# Fitting an antibody to the acidic tail of a repressor homolog

How does an antibody hold a surface on which negative charges lie right beside hydrophobic side chains? Carboxylates are costly to take out of water unless they get hydrogen bonds or countercharges in return, while nonpolar groups call for close packing. Both demands arise near the C-terminus of our target, the homolog to phage PhiH1 repressor protein from Halobacterium salinarum.

Target sequence: MFPIDYHILEFYEDHDIQASPKIVAANIDYDRQYTGRRLKALAEAGLFKREGDGIYSLSDLGRGFLSGEVDPNELEE

The binder is an antibody Fv, with residues numbered sequentially along each chain and not by an antibody scheme.

Starting design: VH: EVQLVESGGGLVQPGGSLRLSCAASGYTSEYSSIHWVRQAPGKGLEWVARVKLSDGETSYNQKFKGRFTLSVDNSKNTAYLQMNSLRAEDTAVYYCARGDLRWWGQGTLVTVSS VL: DIQMTQSPSSLSASVGDRVTITCRSSQSIYIANLFDALHWYQQKPGKAPKLLIYTADRLQSGVPSRFSGSGSGTDFTLTISSLQPEDFATYFCSQAKSFPLTFGQGTKVEIK

Co-folded model of the target and the binder:
Amino acid sequence: MFPIDYHILEFYEDHDIQASPKIVAANIDYDRQYTGRRLKALAEAGLFKREGDGIYSLSDLGRGFLSGEVDPNELEE
Amino acid sequence: EVQLVESGGGLVQPGGSLRLSCAASGYTSEYSSIHWVRQAPGKGLEWVARVKLSDGETSYNQKFKGRFTLSVDNSKNTAYLQMNSLRAEDTAVYYCARGDLRWWGQGTLVTVSS
Amino acid sequence: DIQMTQSPSSLSASVGDRVTITCRSSQSIYIANLFDALHWYQQKPGKAPKLLIYTADRLQSGVPSRFSGSGSGTDFTLTISSLQPEDFATYFCSQAKSFPLTFGQGTKVEIK
Repeated sequence: MFPIDYHILEFYEDHDIQASPKIVAANIDYDRQYTGRRLKALAEAGLFKREGDGIYSLSDLGRGFLSGEVDPNELEE
Repeated sequence: EVQLVESGGGLVQPGGSLRLSCAASGYTSEYSSIHWVRQAPGKGLEWVARVKLSDGETSYNQKFKGRFTLSVDNSKNTAYLQMNSLRAEDTAVYYCARGDLRWWGQGTLVTVSS
Repeated sequence: DIQMTQSPSSLSASVGDRVTITCRSSQSIYIANLFDALHWYQQKPGKAPKLLIYTADRLQSGVPSRFSGSGSGTDFTLTISSLQPEDFATYFCSQAKSFPLTFGQGTKVEIK
């Protein structure tokens, strides 16, 4: 996990939205391409859902991870 | 605020049984878990078992070889640790903890002695 | 099972000192290609453990910023930048990568 990953997670939790990497990057003040790569990696780990057309939303697993409710080994499955 | 309250500890004879309760305040997600962790007097921490609140899926430390059974009552947001065939070495403070062991209760003392 | 080994087992330090505690896992606890499943706890006599640091380097809410965590893979460090009288306690690391979850043996910090 890189510092940007927590900024991404917190942004979606705080705003409860669906958003593209472009929108997220502008709001957390990070590079758009880097934000997109991290969103892809976080989604591959199950923390985000892909809504189509480059739009992501926070999954229930992602909310649980951020809140500390998830056993970390849930992410291996 | 997350709060966990253990109960059911006490004095029991070897070979006896005891049921511990862990009441969790307010919060349930699909991925929420309750863990039991014990600490013998003057010793370190030892993980006992975990249960997911949503579906009752359990994982156990094999050290206890089925003597301990963990269950959940979602209507009360409560997990139960049934301890059977208790031995002197099971004497410990038993803590429940939630999620990835982020929040802990204050513990309940189990003493196994004649 | 993943074994967790802490060092030192105990230490004495003065208020204001920088304190460093290490934790080593018997195998990598890096999970999901994202983070190390390592947590640090403080326990005072007669009290339950309290989470200080999660995922190796993240400070839990309400924990003073003098506490920090670092490390990756198998080698991890808890640092207290300026020891305070209320930091007298035993400190534990844990791994949460695989069951059974396991803890270090603890490090007792005493104030001189």

Every structure and change in binding described here is computed, and none is measured. Each mutant carries one replacement and is compared with the best design so far. Binder residues are called heavy or light after their chain.

## The heavy chain along the acidic stretch

What happens when we change heavy Ser32 to Ala? The mutant is predicted to bind about as well as the starting design, which stays in place. The serine, in CDR-H1, makes a hydrogen bond to target Glu69, whereas alanine simply rests against it. Hydrogen bonds from heavy Asp100 to target Gly68 and from light Thr55 to target Tyr6 also disappear. The serine's hydroxyl seems to be dispensable.

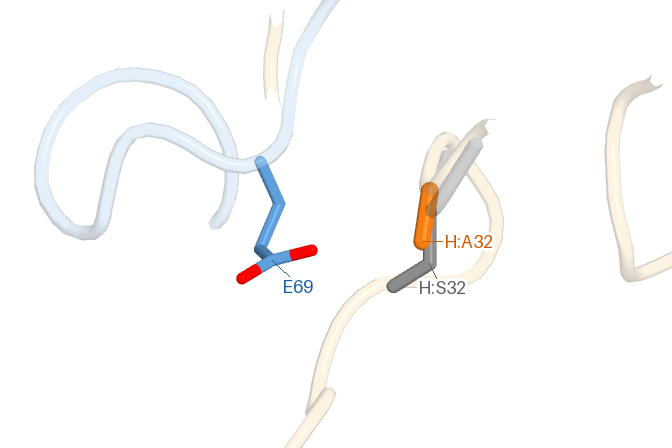
Heavy Ser32 to Ala beside target Glu69, with the old side chain in gray, the new one in orange and target residues in blue. These views use one predicted model apiece and draw its polar contacts as dashes; some don't hold up in repeat predictions, and the text doesn't count them.

And if we change heavy His35 to Asn? The modelled interface deteriorates. This CDR-H1 histidine forms a hydrogen bond with target Asp71, but asparagine finds no steady partner. An amide can donate hydrogen bonds too, so the likely trouble is that the shorter side chain cannot reach.

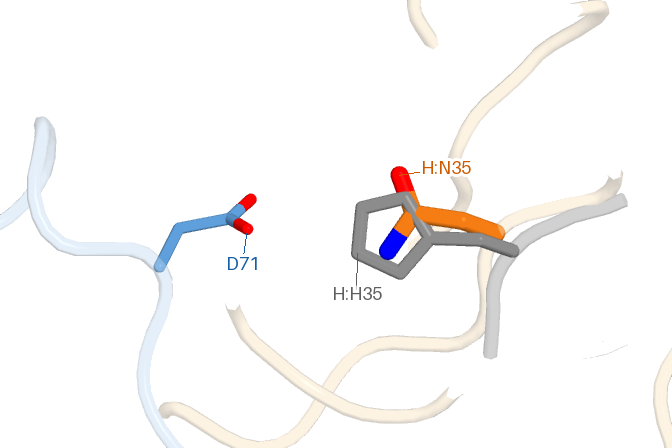
Heavy His35 to Asn, with target Asp71.

What does heavy Ser32 to Arg do? This mutant is predicted to bind more weakly. A positive charge might seem a natural substitute for the hydrogen bond to target Glu69, but no reliable arrangement of the complex emerges. Since alanine is tolerated, arginine may simply be too large.

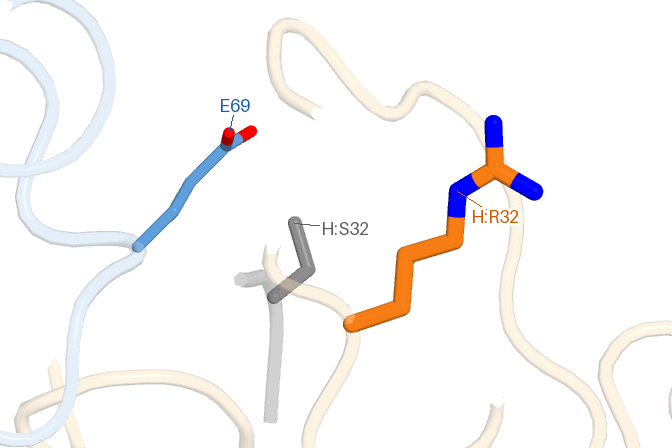
Heavy Ser32 to Arg, with target Glu69.

How does heavy Gly99 to Tyr fare? It is predicted to bind far worse. The glycine, in CDR-H3, only grazes target Gly68, Glu69 and Asp71, and with tyrosine the binding geometry becomes uncertain. A ring may crowd the target here, or the loop may need glycine's backbone freedom.

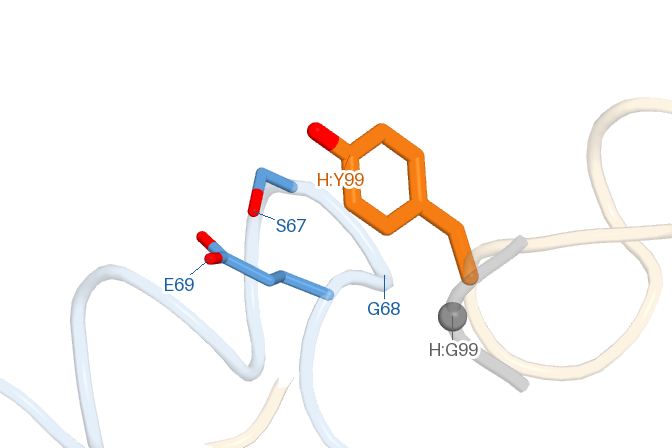
Heavy Gly99 to Tyr, with target Ser67, Gly68 and Glu69.

## Packing around target Val70 and Pro72

What follows from changing light Ile31 to Phe? The modelled interface deteriorates sharply. Isoleucine, in CDR-L1, lies against target Pro72, Asn73 and Glu76, while the mutant cannot be placed with confidence. Both side chains are hydrophobic, so shape is the likelier cause: a broad, flat ring need not fit where a branched chain does.

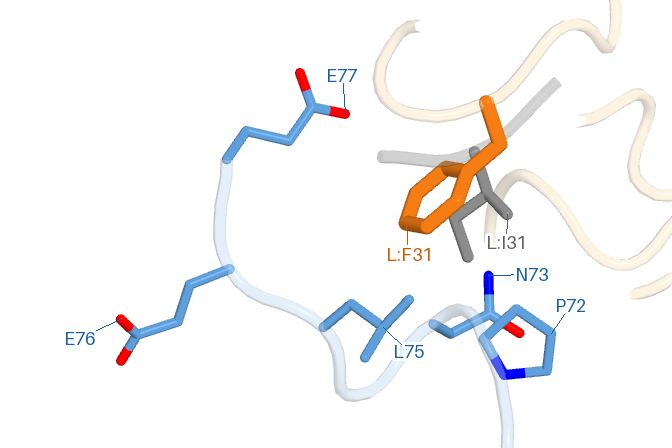
Light Ile31 to Phe, with target Pro72, Asn73, Leu75, Glu76 and Glu77.

Does heavy Tyr31 to Phe make a difference? Predicted binding hardly moves, and the tyrosine stays. Either ring at this CDR-H1 position sits against target Asp60, Leu61 and Val70, which suggests that the hydroxyl adds little to the packing.

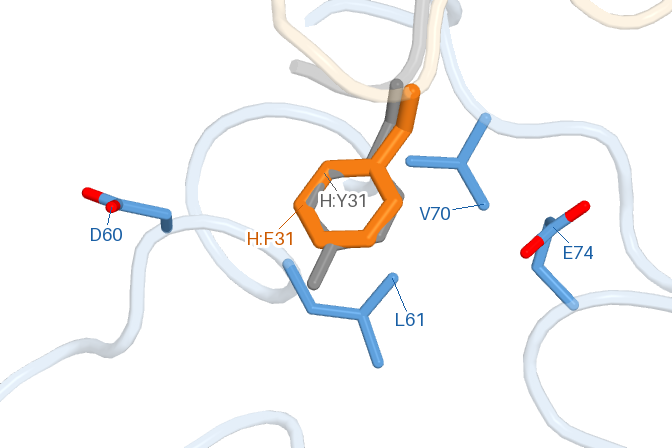
Heavy Tyr31 to Phe, with target Asp60, Leu61, Val70 and Glu74.

What about light Leu101 to Tyr? The mutant is predicted to bind more tightly and becomes the best design so far. Leucine, in CDR-L3, has no lasting contact with the target, whereas tyrosine just reaches target Asp71, Pro72 and Asn73.

Its neighbours adjust as well. Heavy Asp100 trades its backbone hydrogen bond with target Gly68 for one with Asp71, and now lies against that residue. Heavy Arg50 loses its salt bridge to target Asp71, and light Ile31 leaves target Asn73. The ring may fill spare room and reseat the loops, though its own slight contacts do not establish the cause.

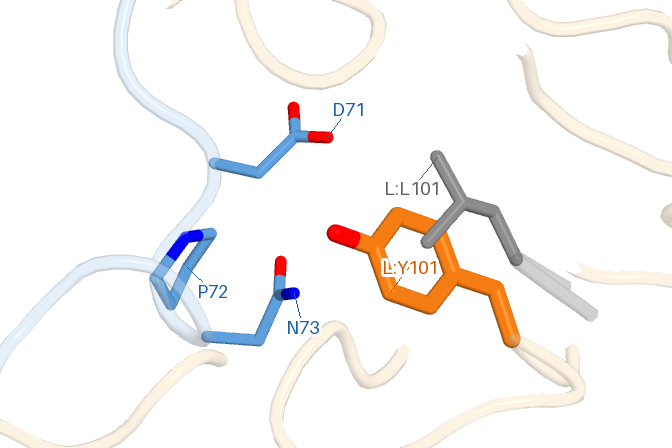
Light Leu101 to Tyr, with target Asp71, Pro72 and Asn73.

With that tyrosine carried forward, what does light Phe35 to Val do? Predicted binding weakens. The CDR-L1 phenylalanine spans target Met1, Phe65, Pro72 and Leu75, and valine reaches only the first two. Light Leu34 also loses touch with target Ala45, although light Ile31 regains target Asn73. Valine appears too small to cover this hydrophobic patch.

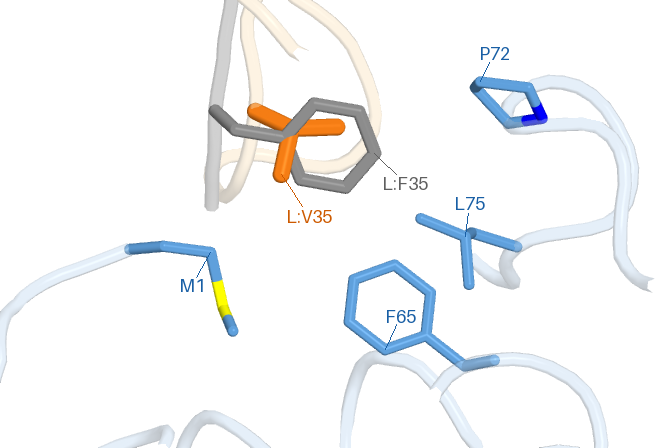
Light Phe35 to Val, with target Met1, Phe65, Pro72 and Leu75.

## The contacts at target Glu69 and Tyr6

How does heavy Ser32 to Arg behave now that light Tyr101 is present? It is predicted to bind far more weakly than the best design so far. Once again, giving up serine's hydrogen bond to target Glu69 for this long side chain leaves no dependable model of the complex. The light-chain replacement does not seem to have made room for it.

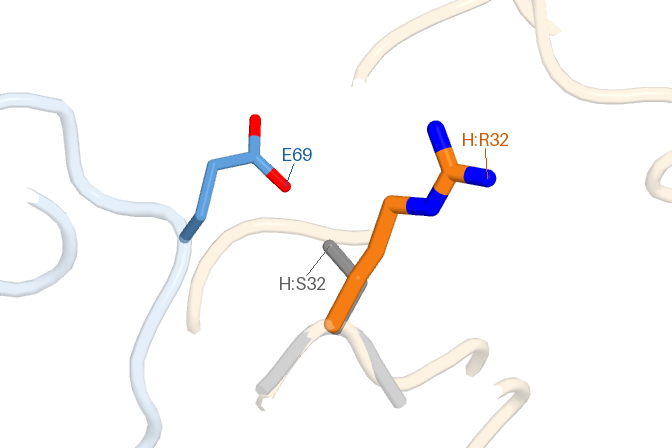
Heavy Ser32 to Arg in the design carrying light Tyr101, with target Glu69.

What if we change light Arg58 to His? The modelled interface gets much worse. Both residues at this CDR-L2 position lie against target Tyr6, and light Thr55 even gains a hydrogen bond to it. Elsewhere, heavy Tyr31 and Glu30 part from target Asp60, and heavy Asp100 loses its backbone hydrogen bond to target Asp71.

These shifts do not clearly explain so large a loss. Arginine's charge may matter on an acidic target, since histidine is mostly neutral. However, its salt bridge to target Glu10, present at the start, is already absent from the best design so far.

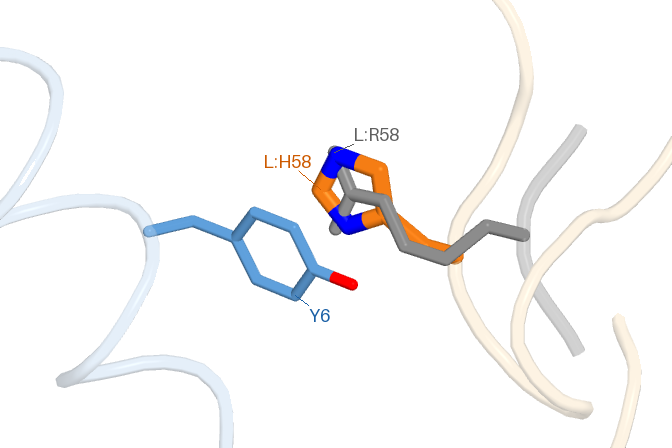
Light Arg58 to His, with target Tyr6.

And heavy Ser32 to Phe? This mutant is predicted to bind much worse. The ring cannot supply serine's hydrogen bond to target Glu69, and how the partners would meet is left unresolved. Alanine lacks that bond too and is tolerated, so bulk is the more plausible problem, as with arginine.

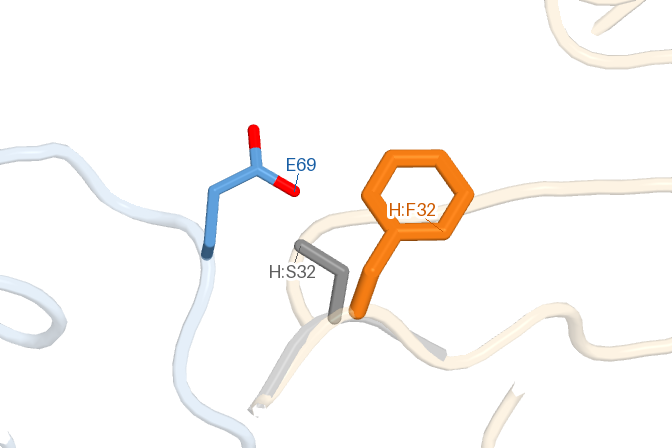
Heavy Ser32 to Phe, with target Glu69.

## Both chains along target Glu69 to Asn73

What comes of light Ala96 to Leu? The modelled interface is about as good as before, so alanine remains. Both side chains at this CDR-L3 position touch target Pro72. Heavy Asp100 shifts from target Asp71 back to Gly68, giving up one backbone hydrogen bond for another and escaping a like charge, while light Thr55 bonds to target Tyr6. There seems to be room for leucine, but no net reward.

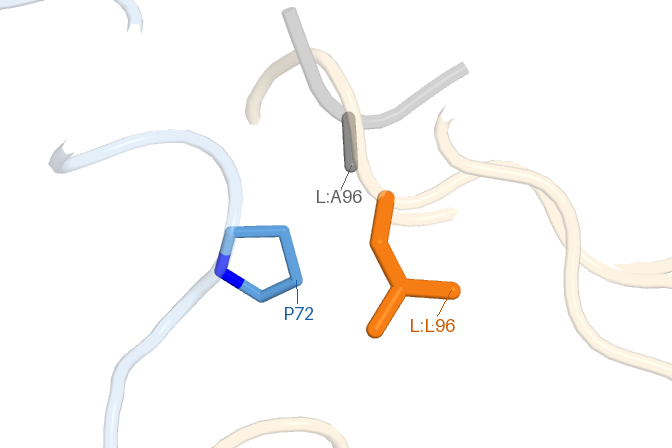
Light Ala96 to Leu, with target Pro72.

Does heavy Ser32 to Thr change anything? Predicted binding holds level, and serine is retained. Threonine keeps the hydrogen bond to target Glu69 while adding only a methyl group. Taken together, the replacements here suggest that being small matters more than carrying a hydroxyl.

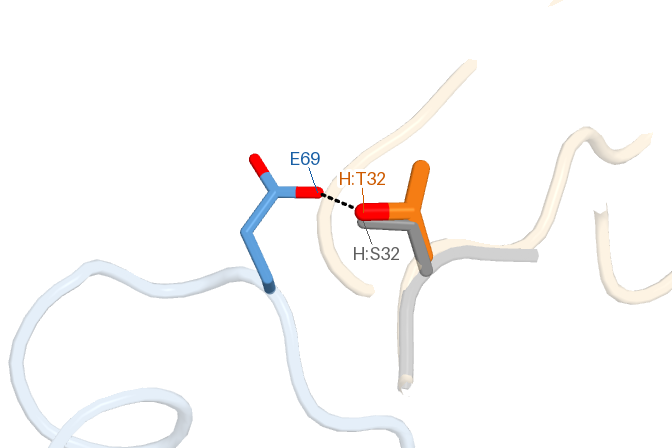
Heavy Ser32 to Thr, with target Glu69.

What happens on changing light Phe99 to Tyr? The modelled interface improves, and this mutant takes over as the best design so far. The ring, in CDR-L3, still lies against target Asn73, and the tyrosine adds a hydrogen bond to target Asp71. Heavy Asp100 loses its backbone bond to that same aspartate. The gain plausibly comes from giving a carboxylate a well-placed hydroxyl while preserving the ring's packing.

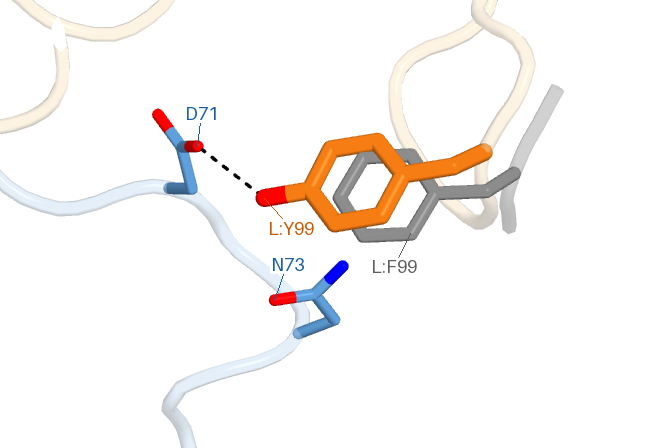
Light Phe99 to Tyr, with target Asp71 and Asn73.

## The heavy chain's positive charges and the hydrophobic patch

With both light-chain tyrosines in place, what does heavy Arg98 to Lys do? The mutant is predicted to bind far more weakly. Either residue at this CDR-H3 position forms a salt bridge with target Glu69. With lysine, heavy Ser29 also comes to touch that glutamate, and heavy Asp100 recovers its backbone bond to target Asp71. The contacts therefore do not explain the loss. Arginine's flat, branched tip may offer bonding geometry or loop support that lysine lacks.

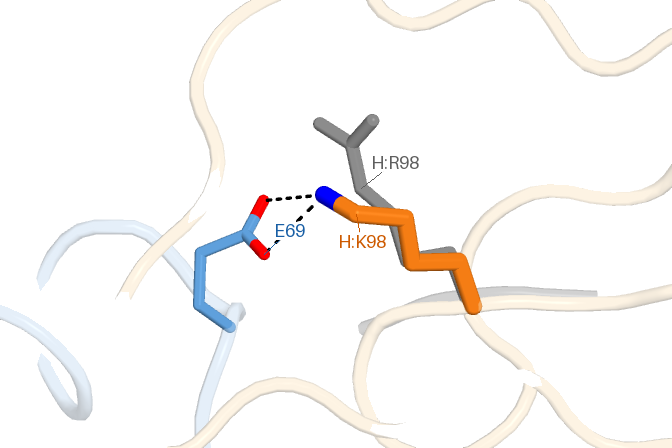
Heavy Arg98 to Lys, with target Glu69.

How about the same exchange in CDR-H2, heavy Arg50 to Lys? It is predicted to bind worse. By this stage the arginine merely brushes target Asp71, and lysine does likewise. With charge and contact both preserved, the reason is unclear.

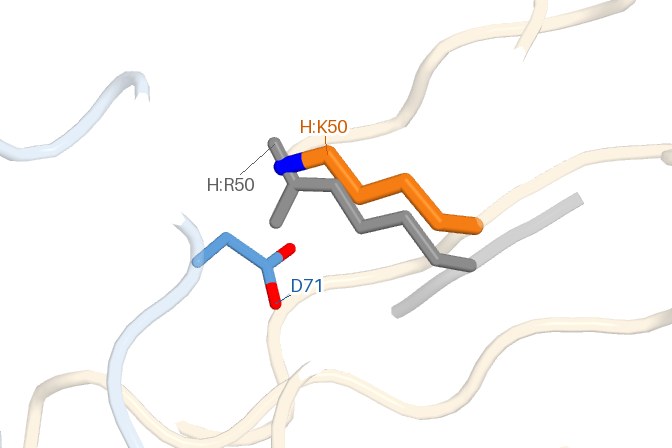
Heavy Arg50 to Lys, with target Asp71.

What is the effect of heavy Lys52 to Tyr? Predicted binding falls steeply. The CDR-H2 lysine forms a salt bridge with target Glu74, and the mutant yields no trustworthy arrangement. Heavy Glu57 also sits near that glutamate, so removing the positive charge may leave their repulsion unbalanced. The ring's bulk could contribute too.

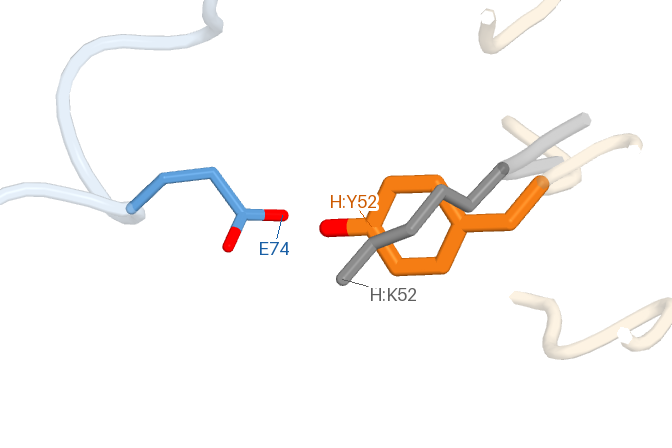
Heavy Lys52 to Tyr, with the mutant laid onto the earlier design's pose beside target Glu74.

And what if we change light Phe35 to Lys? The modelled interface deteriorates severely. Phenylalanine covers target Met1, Phe65, Pro72 and Leu75, whereas the lysine mutant settles into no convincing position. The target is acidic overall, but this patch is nonpolar, and burying a charge there is probably costly. Together with valine, this points to a need for both size and hydrophobicity.

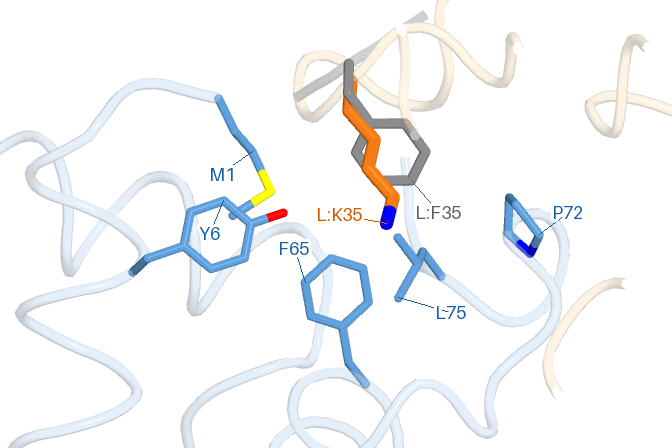
Light Phe35 to Lys, with the mutant laid onto the earlier design's pose beside target Met1, Tyr6, Phe65, Pro72 and Leu75.

## The whole interface

The best design overall carries two replacements in CDR-L3, light Leu101 to Tyr and light Phe99 to Tyr. It is predicted to bind far better than the starting design, with moderate confidence in its modelled interface.

Final design: VH: EVQLVESGGGLVQPGGSLRLSCAASGYTSEYSSIHWVRQAPGKGLEWVARVKLSDGETSYNQKFKGRFTLSVDNSKNTAYLQMNSLRAEDTAVYYCARGDLRWWGQGTLVTVSS VL: DIQMTQSPSSLSASVGDRVTITCRSSQSIYIANLFDALHWYQQKPGKAPKLLIYTADRLQSGVPSRFSGSGSGTDFTLTISSLQPEDFATYFCSQAKSYPYTFGQGTKVEIK

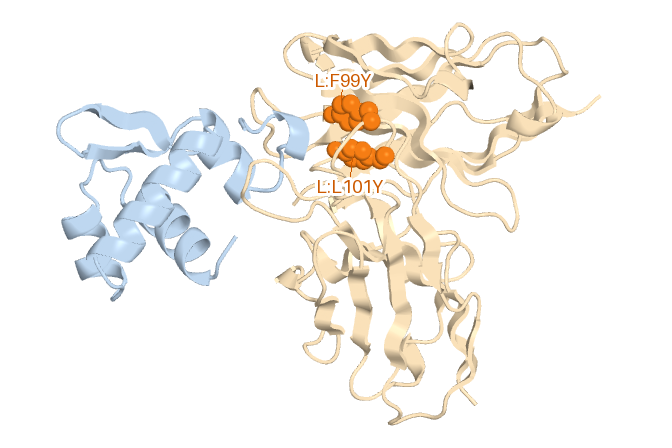
The final complex, with the target in pale blue, the binder in pale orange and the side chains that differ from the start as orange spheres.

So what does this target want from a binder? Around target Asp71, the predictions favor tyrosines at light 99 and 101, with heavy His35 kept as a hydrogen-bond partner. They favor heavy Arg98 opposite target Glu69 and heavy Lys52 opposite target Glu74. They also prefer arginine at heavy 50 and light 58, though the reasons are less clear.

For packing, they favor a large hydrophobic ring at light 35 across target Met1, Phe65, Pro72 and Leu75, and isoleucine over phenylalanine at light 31. Heavy 31 accepts either tyrosine or phenylalanine, and light 96 either alanine or leucine.

The predictions argue against bulk at heavy 32 and 99, where a small residue and glycine respectively fit best, and against a charge in the hydrophobic patch. They also warn against treating lysine as interchangeable with arginine, even when the salt bridge survives.